The target was a universal stress family protein from Acidithiobacillus: MFNQILLAADGSDASAAAVATAIGLAREQRAQLLVVHVVDVYAMYFATPESIDFLVAAGEGILKAVQDQALQSGVVAHTKLLQSDVGGRHISELIIDESNAWPADLVIIGSHGRRGLNHFLIGSVAEGVCQRARTPVLLSR

The starting binder was a nanobody: QVQLQESGGGLVQAGGSLRLSCAASGNISSFFYMGWYRQAPGKEREFVAAIASTGLTAYADSVKGRFTISRDNAKNTVYLQMNSLKPEDTAVYYCASGGPEYWGQGTQVTVSS

This is the structural model for those sequences.
Amino acid sequence: MFNQILLAADGSDASAAAVATAIGLAREQRAQLLVVHVVDVYAMYFATPESIDFLVAAGEGILKAVQDQALQSGVVAHTKLLQSDVGGRHISELIIDESNAWPADLVIIGSHGRRGLNHFLIGSVAEGVCQRARTPVLLSR
Amino acid sequence: QVQLQESGGGLVQAGGSLRLSCAASGNISSFFYMGWYRQAPGKEREFVAAIASTGLTAYADSVKGRFTISRDNAKNTVYLQMNSLKPEDTAVYYCASGGPEYWGQGTQVTVSS
């Protein structure tokens, strides 16, 4: 039985499947759902204040969309925007740090991320989360 | 592997317009954002415009009000409409997704006085 489910969302097709699974499981288990999105400021070539503001606004939009989808299914989802820092931590480390701090008892992610290029391979974020997690991890295809 | 191909560049007089296209081999809705960058001779690449999977857009101050980025998911293509072009806009324009790993080969835009 899960009580605190963390979902990492990035707006991709694989993330959409993970979103649906997380909402359904949270409803069935009567669990709290925390949806996170990671803004990777080091992904923008020649990062500027404008490009960082754009990434933050786009990420808040993804979180809002998932929160609205959850509400339509009777699930109140909490959201949190995570941002990479000057230390250059990998996206998976940020997700795991949040899962440990909340804490989560299940982490749900898509098997591919925005950097995953082949539907037959596990993305680097998913791999990193599985490697570091102290909880069950559900990879959604 | 996603491949990006820019087109639509060329020579245009100051005040003129061009529309750049970026065709992607992968599904562009799978990327958090797509964007345009440019590099003038002797200068570093600079951000021009971006559009997120949510439809949100952003522009560099130097192009606001003159350039418009858009996307057509059915055609798997991102566009940059460039109006009121200035000689300062002369550069090679690159389409990119998710950072420097996914760049096109570039298309030359030359704006004559």
């Amino acid at each position: 039985m899960f009580n605190q489910i963390l979902l990492a969302a990035d707006g991709s097709d694989a993330s959409a499947a993970a979103v649906a699974t997380a909402i359904g499981l949270a409803r069935e288990q009567r669990a709290q759902l925390l949806v996170v999105h990671v803004v990777d400021v080091y992904a923008m070539y020649f990062a500027t204040p404008e490009s960082i503001d754009f990434l933050v606004a786009a990420g808040e939009g993804i979180l809002k969309a998932v929160q609205d989808q959850a509400l339509q299914s009777g699930v109140v989802a909490h959201t949190k925007l995570l941002q990479s820092d000057v230390g250059g931590r990998h996206i998976s480390e940020l997700i795991i740090d949040e899962s440990n701090a909340w804490p989560a008892d299940l982490v749900i992610i898509g098997s591919h991320g925005r950097r995953g290029l082949n539907h037959f391979l596990i993305g680097s974020v998913a791999e990193g989360v599985c490697q570091r997690a102290r909880t069950p991890v559900l990879l959604s295809r | 592997q996603v491949q990006l191909q820019e087109s639509g560049g060329g020579l245009v007089q100051a005040g003129g317009s061009l529309r750049l296209s970026c065709a992607a081999s992968g599904n562009i809705s799978s990327f958090f954002y797509m964007g345009w960058y440019r590099q003038a001779p002797g200068k570093e690449r600079e951000f021009v415009a971006a559009i997120a999977s949510t439809g949100l857009t952003a522009y560099a101050d130097s192009v606001k009000g003159r350039f418009t980025i858009s996307r057509d998911n059915a055609k798997n293509t991102v566009y940059l409409q460039m109006n009121s072009l200035k000689p300062e806009d002369t550069a090679v324009y690159y389409c990119a997704s998710g950072g420097p790993e996914y760049w096109g080969q570039g298309t030359q835009v030359t704006v004559s006085s």

The site centred on a largely nonpolar helical stretch of the target, from Glu50 to Ile62. Around it lay His37 on a strand, Ala43 through Thr48, Asp10 through Asp13, and a loop bearing Arg114 and Arg115. All structures and binding effects here were computed, not measured. Numbering is sequential along each chain, with no antibody scheme applied. Every replacement was in the nanobody, and each design was compared with the parent sequence, the best so far.

The first design combined p.Phe32Ser and p.Tyr33Val in CDR1, p.Tyr59Glu in CDR2 and p.Tyr102His in CDR3. The starting nanobody could not be placed reliably on the target, so the old contacts were unknown. With these replacements in place, predicted binding fell. The placement remained uncertain, leaving no contacts to explain why.

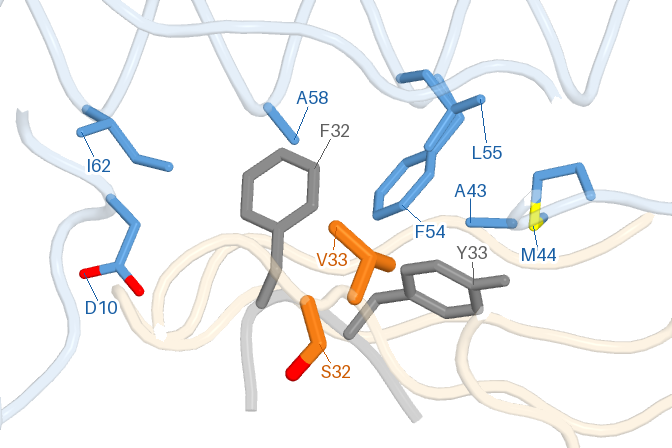
p.Phe32Ser and p.Tyr33Val with target Met44, Phe54, Leu55 and Ile62, showing old side chains in gray, new ones in orange and target residues in blue. Throughout, dashed lines are the polar contacts of just the one model drawn; some don't hold up in repeat predictions, and the text doesn't count them.

Next came p.Ala58Pro in CDR2, also without known contacts. As far as predicted binding went, it was detrimental. No dependable pose emerged, though proline may have constrained the backbone unfavourably.

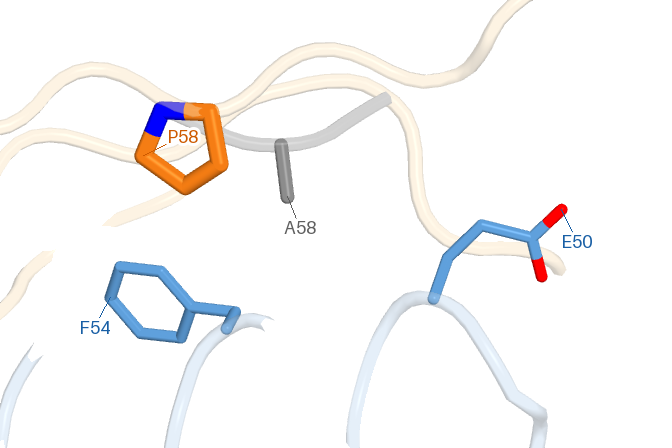
p.Ala58Pro with target Glu50 and Phe54.

The replacement p.Thr54Ile exchanged a small polar CDR2 residue, its contacts likewise unknown, for a larger hydrophobic one. Under this variant, the modelled interaction was favoured, and it became the parent sequence. The nanobody now had a credible pose, with its Ile54 against target Ala58, Gly61 and Ile62. Alanine and glycine leave a shallow hollow on a helix, which isoleucine probably filled better than threonine.

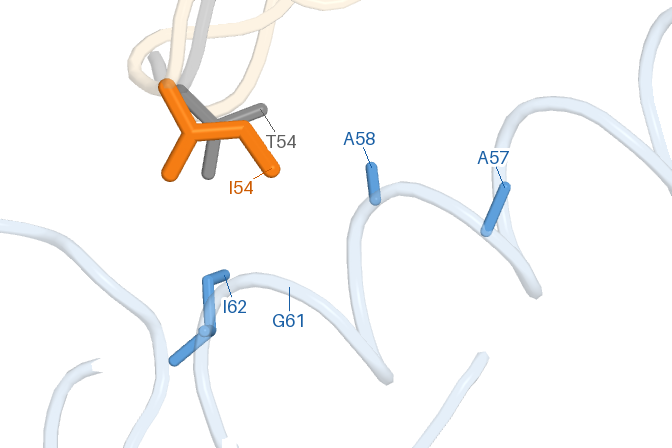
p.Thr54Ile with target Ala58, Gly61 and Ile62.

In CDR1, p.Phe32Leu removed a ring that rested against target His37, Leu55, Ala58 and Ile62. Calculations indicated that it disfavoured complex formation. The pose became uncertain again. Hydrophobicity alone was apparently insufficient here, and the shorter, forked leucine may have lacked the reach or shape required.

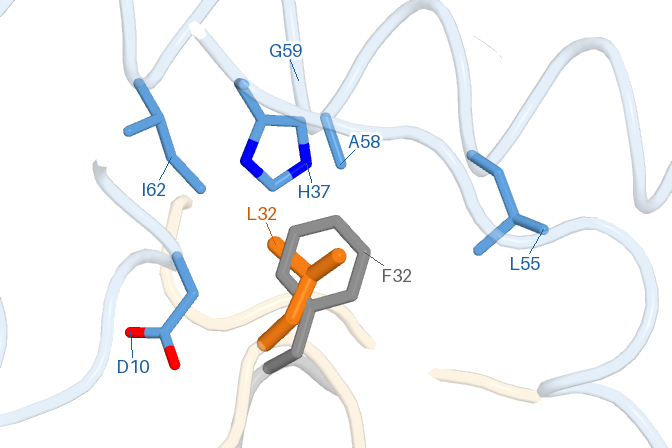
p.Phe32Leu with target His37, Leu55, Ala58 and Ile62.

Three CDR2 replacements followed: p.Ile54Val, p.Thr57Phe and p.Tyr59Phe. The isoleucine occupied the helix hollow, while the threonine and tyrosine only grazed target Phe54 and Glu50, respectively. If these were made, the model suggested, binding would be compromised. No clear pose survived. Valine may have underfilled the hollow, but its effect was not isolated.

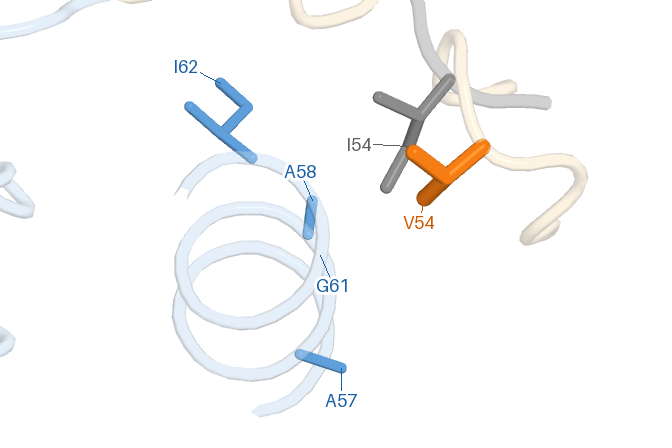
p.Ile54Val with target Ala58, Gly61 and Ile62.

Another design joined p.Ser29Asn, p.Ala52Tyr, p.Leu56Phe and p.Glu101Val. The alanine and leucine both lay against target Phe54, with the leucine also reaching Ala57 and Ala58. The serine brushed target Asp13, and the glutamate Ala43. Under these replacements, predicted affinity moved sharply downward. The nanobody could no longer be placed, perhaps because two new rings crowded an already close fit against the helix.

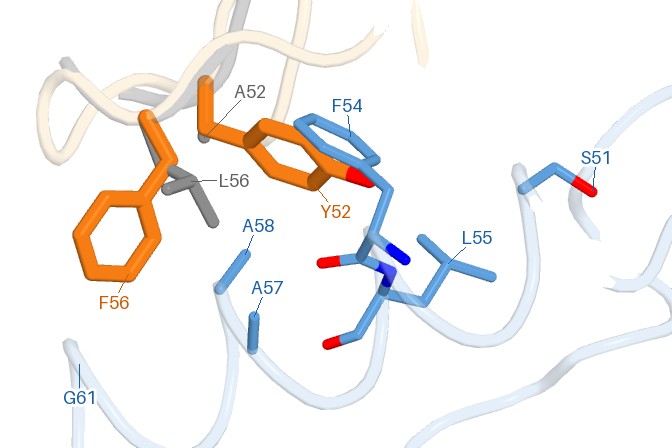
p.Ala52Tyr and p.Leu56Phe, overlaid on the earlier pose, with target Phe54, Ala57 and Ala58.

The set p.Ala50Tyr, p.Ile54Phe and p.Tyr59Asp altered an alanine against target Phe54, the isoleucine in the hollow and the tyrosine near target Glu50. With it in place, computed binding fell steeply. The pose was again unresolved. Excess bulk was one plausible cause, and repulsion between the new aspartate and target Glu50 another.

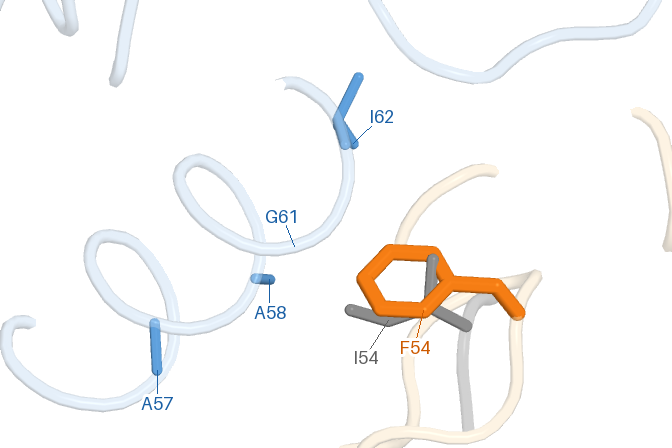
p.Ile54Phe with target Ala58, Gly61 and Ile62.

On its own, p.Ser53Thr added a methyl group to a CDR2 residue that skimmed target Gly11. For predicted binding it was roughly neutral, and the parent sequence stayed. Threonine made the same light contact, suggesting that the methyl was tolerated but gained little.

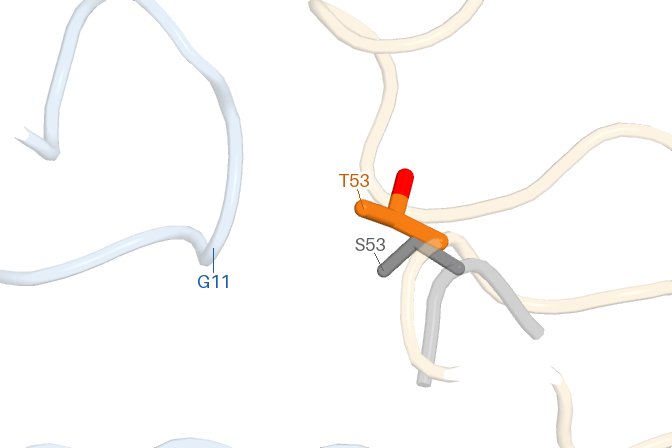
p.Ser53Thr with target Gly11.

The replacement p.Ala58Gly removed a methyl group that pressed on target Phe54. Under this variant, interaction was predicted to be favoured, and the glycine was carried forward. Its own contact with that ring was faint, but nanobody Ser29 gained a hydrogen bond to target Asp13, and framework Phe47 settled against target Glu50 and Ser51. Less bulk or a freer backbone may have let the whole nanobody seat better, consistent with the earlier proline result.

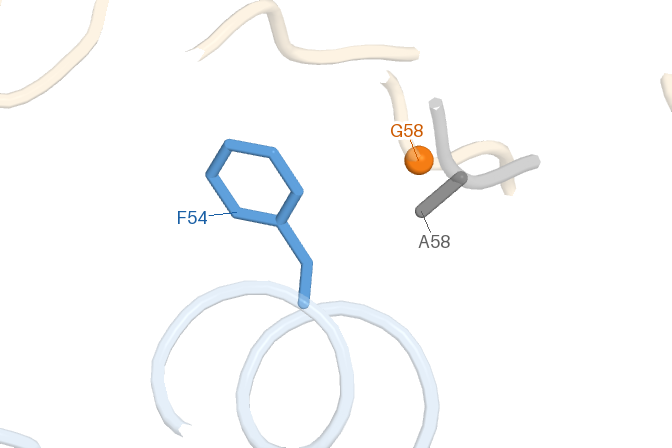
p.Ala58Gly with target Phe54.

Then came p.Tyr33Asn, p.Ser53Asp, p.Leu56Ser and p.Glu101Lys. The tyrosine lay against target Met44, Phe54 and Leu55, and the leucine against Ala57 and Ala58. The serine lightly touched target Asp10, Gly11 and Ile62, and the glutamate Ala43 and Tyr45. Calculations indicated that the set strongly disfavoured complex formation. No reliable pose remained. Losing two hydrophobic contacts while putting an acid near target Asp10 could explain this.

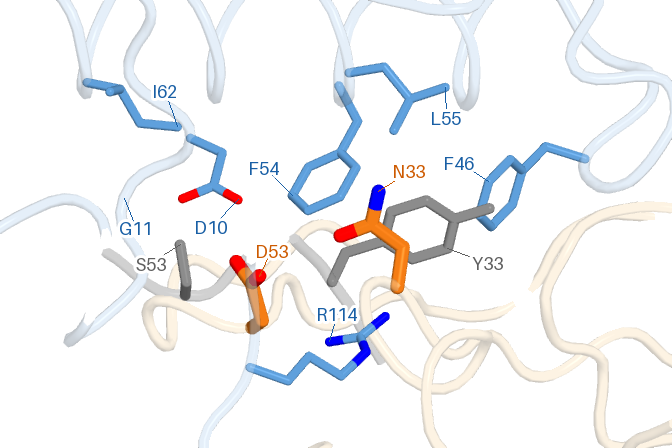
p.Tyr33Asn and p.Ser53Asp with target Asp10, Gly11, Phe54 and Leu55.

The trio p.Ser29Lys, p.Thr57Met and p.Tyr59Asn changed the serine hydrogen-bonded to target Asp13 and the two residues grazing target Phe54 and Glu50. If these were made, binding would probably be compromised, according to the model. Lysine formed a salt bridge with Asp13, methionine kept a marginal contact, and asparagine held none. Nanobody Phe32, Tyr37 and Leu56 gained packing, while its Asp61 left target Glu50. These contacts did not clearly explain the decline, though exposed salt bridges often yield little because both charges must shed water.

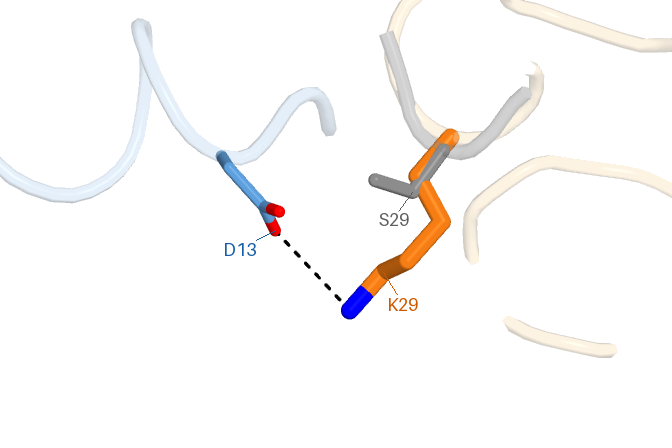
p.Ser29Lys with target Asp13.

A further design combined p.Ser29Asn, p.Met34Ile and p.Ile54Leu. The serine bonded to target Asp13, the methionine had no stable target contact, and the isoleucine filled the hollow. Under these replacements, predicted affinity moved upward, and all three entered the parent sequence. Nanobody Asn29 made a backbone-to-backbone hydrogen bond with target Asp13, and Asn27 gained a hydrogen bond to the same residue. Nanobody Leu56 picked up target Phe54, Leu54 retained only target Ile62, and Ile34 stayed out of contact. Better anchoring of CDR1 was a plausible reason, although no single replacement could be credited.

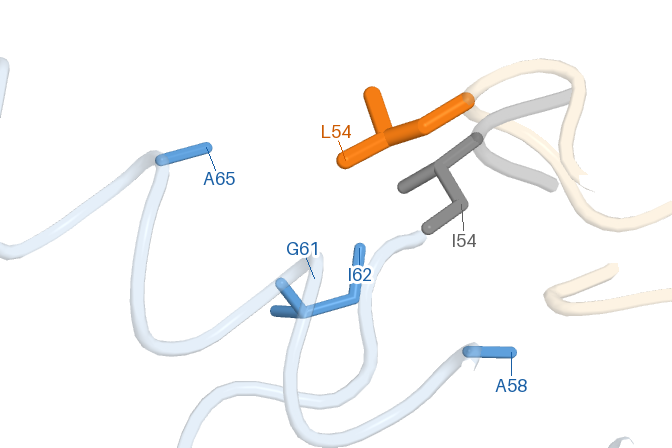
p.Ile54Leu with target Ala58, Gly61 and Ile62.

Next were p.Asn27Lys, p.Ser30Arg, p.Ala50Thr and p.Tyr102Ile. In order, the old residues hydrogen-bonded to target Asp13, brushed Ser12, and leaned on Phe54 and Arg115. With these in place, modelled binding fell heavily. The pose became indeterminate. Possible causes included a lost hydrogen bond, added positive charge near the target's arginine loop, and crowding of its Phe54.

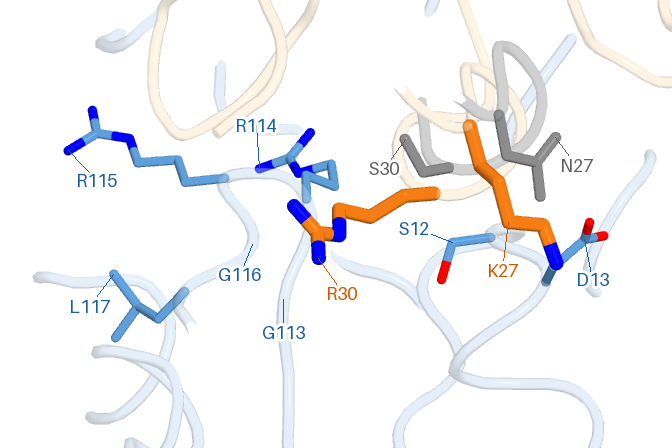
p.Ser30Arg and p.Asn27Lys, overlaid on the earlier pose, with target Ser12, Asp13, Arg114 and Arg115.

The combination p.Phe32Met, p.Leu54Ile, p.Leu56Ile and p.Tyr102Asn changed four packing residues. The phenylalanine touched target His37, Ala58 and Ile62, the first leucine Ile62, the second Phe54, Ala57 and Ala58, and the tyrosine Arg115. As far as predicted binding went, it was beneficial, and it became the parent sequence. Methionine kept target His37 and Ile62, perhaps because its long, flexible chain could reach where leucine could not. Nanobody Ile54 again spanned the hollow, Ile56 held target Phe54 and Ala57, and Asn102 had no lasting contact. The refilled hollow may have helped, but the four effects were inseparable.

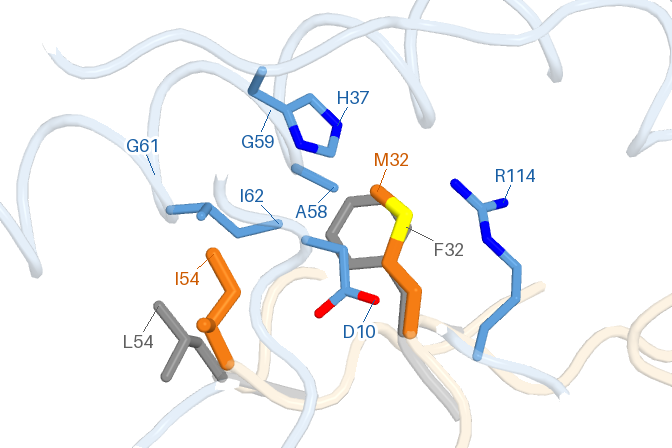
p.Phe32Met and p.Leu54Ile with target His37, Ala58, Gly61 and Ile62.

Another design carried p.Phe31Tyr, p.Tyr33Ile, p.Tyr59Lys and p.Pro100Lys. The phenylalanine skimmed target Ser12 and Arg114, nanobody Tyr33 covered target Met44, Phe54 and Leu55, nanobody Tyr59 grazed target Glu50, and the proline sat against target Tyr45. Under this variant, the computed interaction was strongly disfavoured. Nanobody Tyr31 made no steady contact, Ile33 missed target Met44, and the lysines only brushed target Glu50 and Ala43. In the framework, Arg45 and Trp103 gained target Tyr45, but Trp103 lost target Phe46 and Phe47 lost target Glu50. Poorer packing along the target's Met44 to Phe46 loop probably contributed.

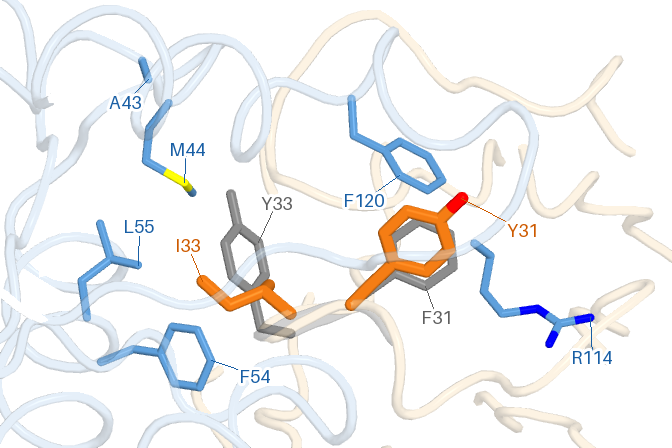
p.Tyr33Ile and p.Phe31Tyr with target Met44, Phe54, Leu55 and Arg114.

The replacements p.Met32Leu, p.Ala50Leu, p.Ala52Tyr and p.Gly98Met altered the methionine against target His37 and Ile62, both alanines against Phe54, and a CDR3 glycine lightly touching Ala43, Tyr45 and Arg115. Calculations indicated that they greatly disfavoured complex formation. No trustworthy pose remained. Enlarging three small interface residues may have caused clashes, and leucine at position 32 had already fared poorly alone.

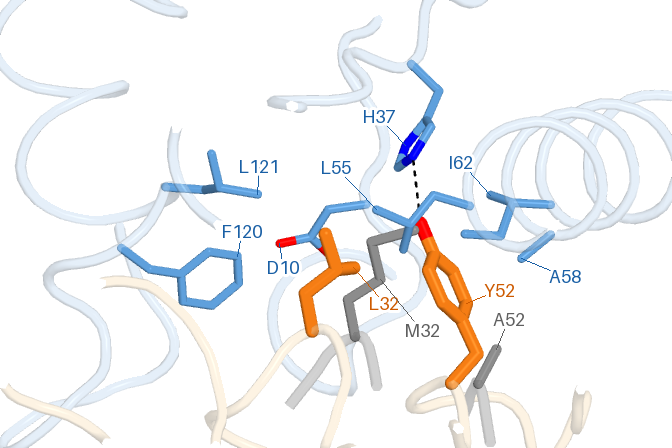
p.Met32Leu and p.Ala52Tyr with target His37, Leu55, Ala58 and Ile62.

In CDR3, p.Gly99Glu added an acid where glycine had just reached target Tyr45. If it were made, predicted binding would be essentially untouched, so it was not kept. The glutamate only grazed target Arg114, apparently too loosely to profit from the opposite charge.

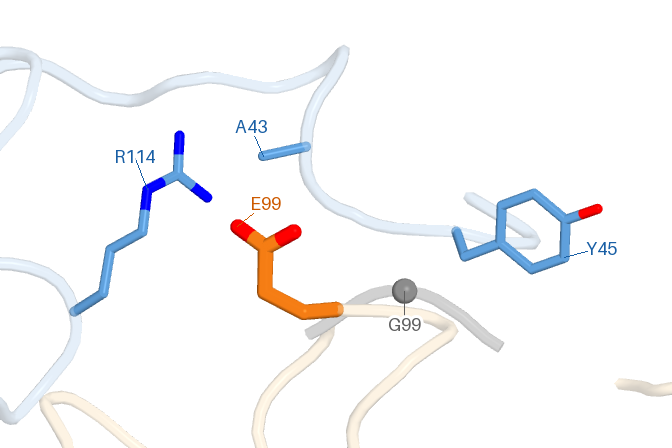
p.Gly99Glu with target Ala43, Tyr45 and Arg114.

The best design overall carried p.Ser29Asn, p.Phe32Met, p.Met34Ile, p.Thr54Ile, p.Leu56Ile, p.Ala58Gly and p.Tyr102Asn: QVQLQESGGGLVQAGGSLRLSCAASGNINSFMYIGWYRQAPGKEREFVAAIASIGITGYADSVKGRFTISRDNAKNTVYLQMNSLKPEDTAVYYCASGGPENWGQGTQVTVSS

Its predicted binding was far better than that of the start, although confidence in the modelled interface was only moderate.

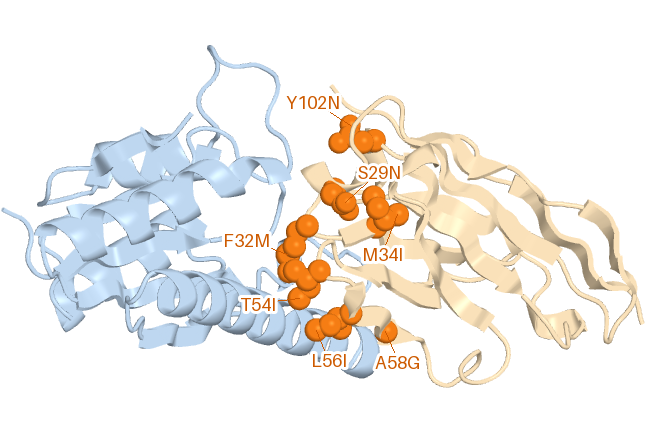
The whole final complex, with the target in pale blue, the nanobody in pale orange and side chains that differ from the start as orange spheres.

The predictions favoured a close hydrophobic fit to the target's helix. On the nanobody, that meant isoleucine at 54 for the hollow, leucine or isoleucine at 56, methionine or phenylalanine at 32, and tyrosine at 33. Around target Phe54 they favoured small residues, with alanine at nanobody positions 50 and 52 and glycine at 58. Only the gains from Ile54 and Gly58 were isolated.

At the rim, the favoured design used neutral hydrogen bonds, from nanobody Asn27 and Asn29 to target Asp13 and from Ser53 to the backbone of target Gly11. Nanobody Pro100 covered target Tyr45, while framework Arg45 and Trp103 met target Phe46, and Phe47 met target Glu50 and Ser51. The predictions argued against leucine at nanobody position 32 and proline at 58. More tentatively, since these changes came in groups, they argued against enlarging 50 or 52, shrinking 33, and putting rings at 54 or 56. No design that added a charged side chain improved predicted binding.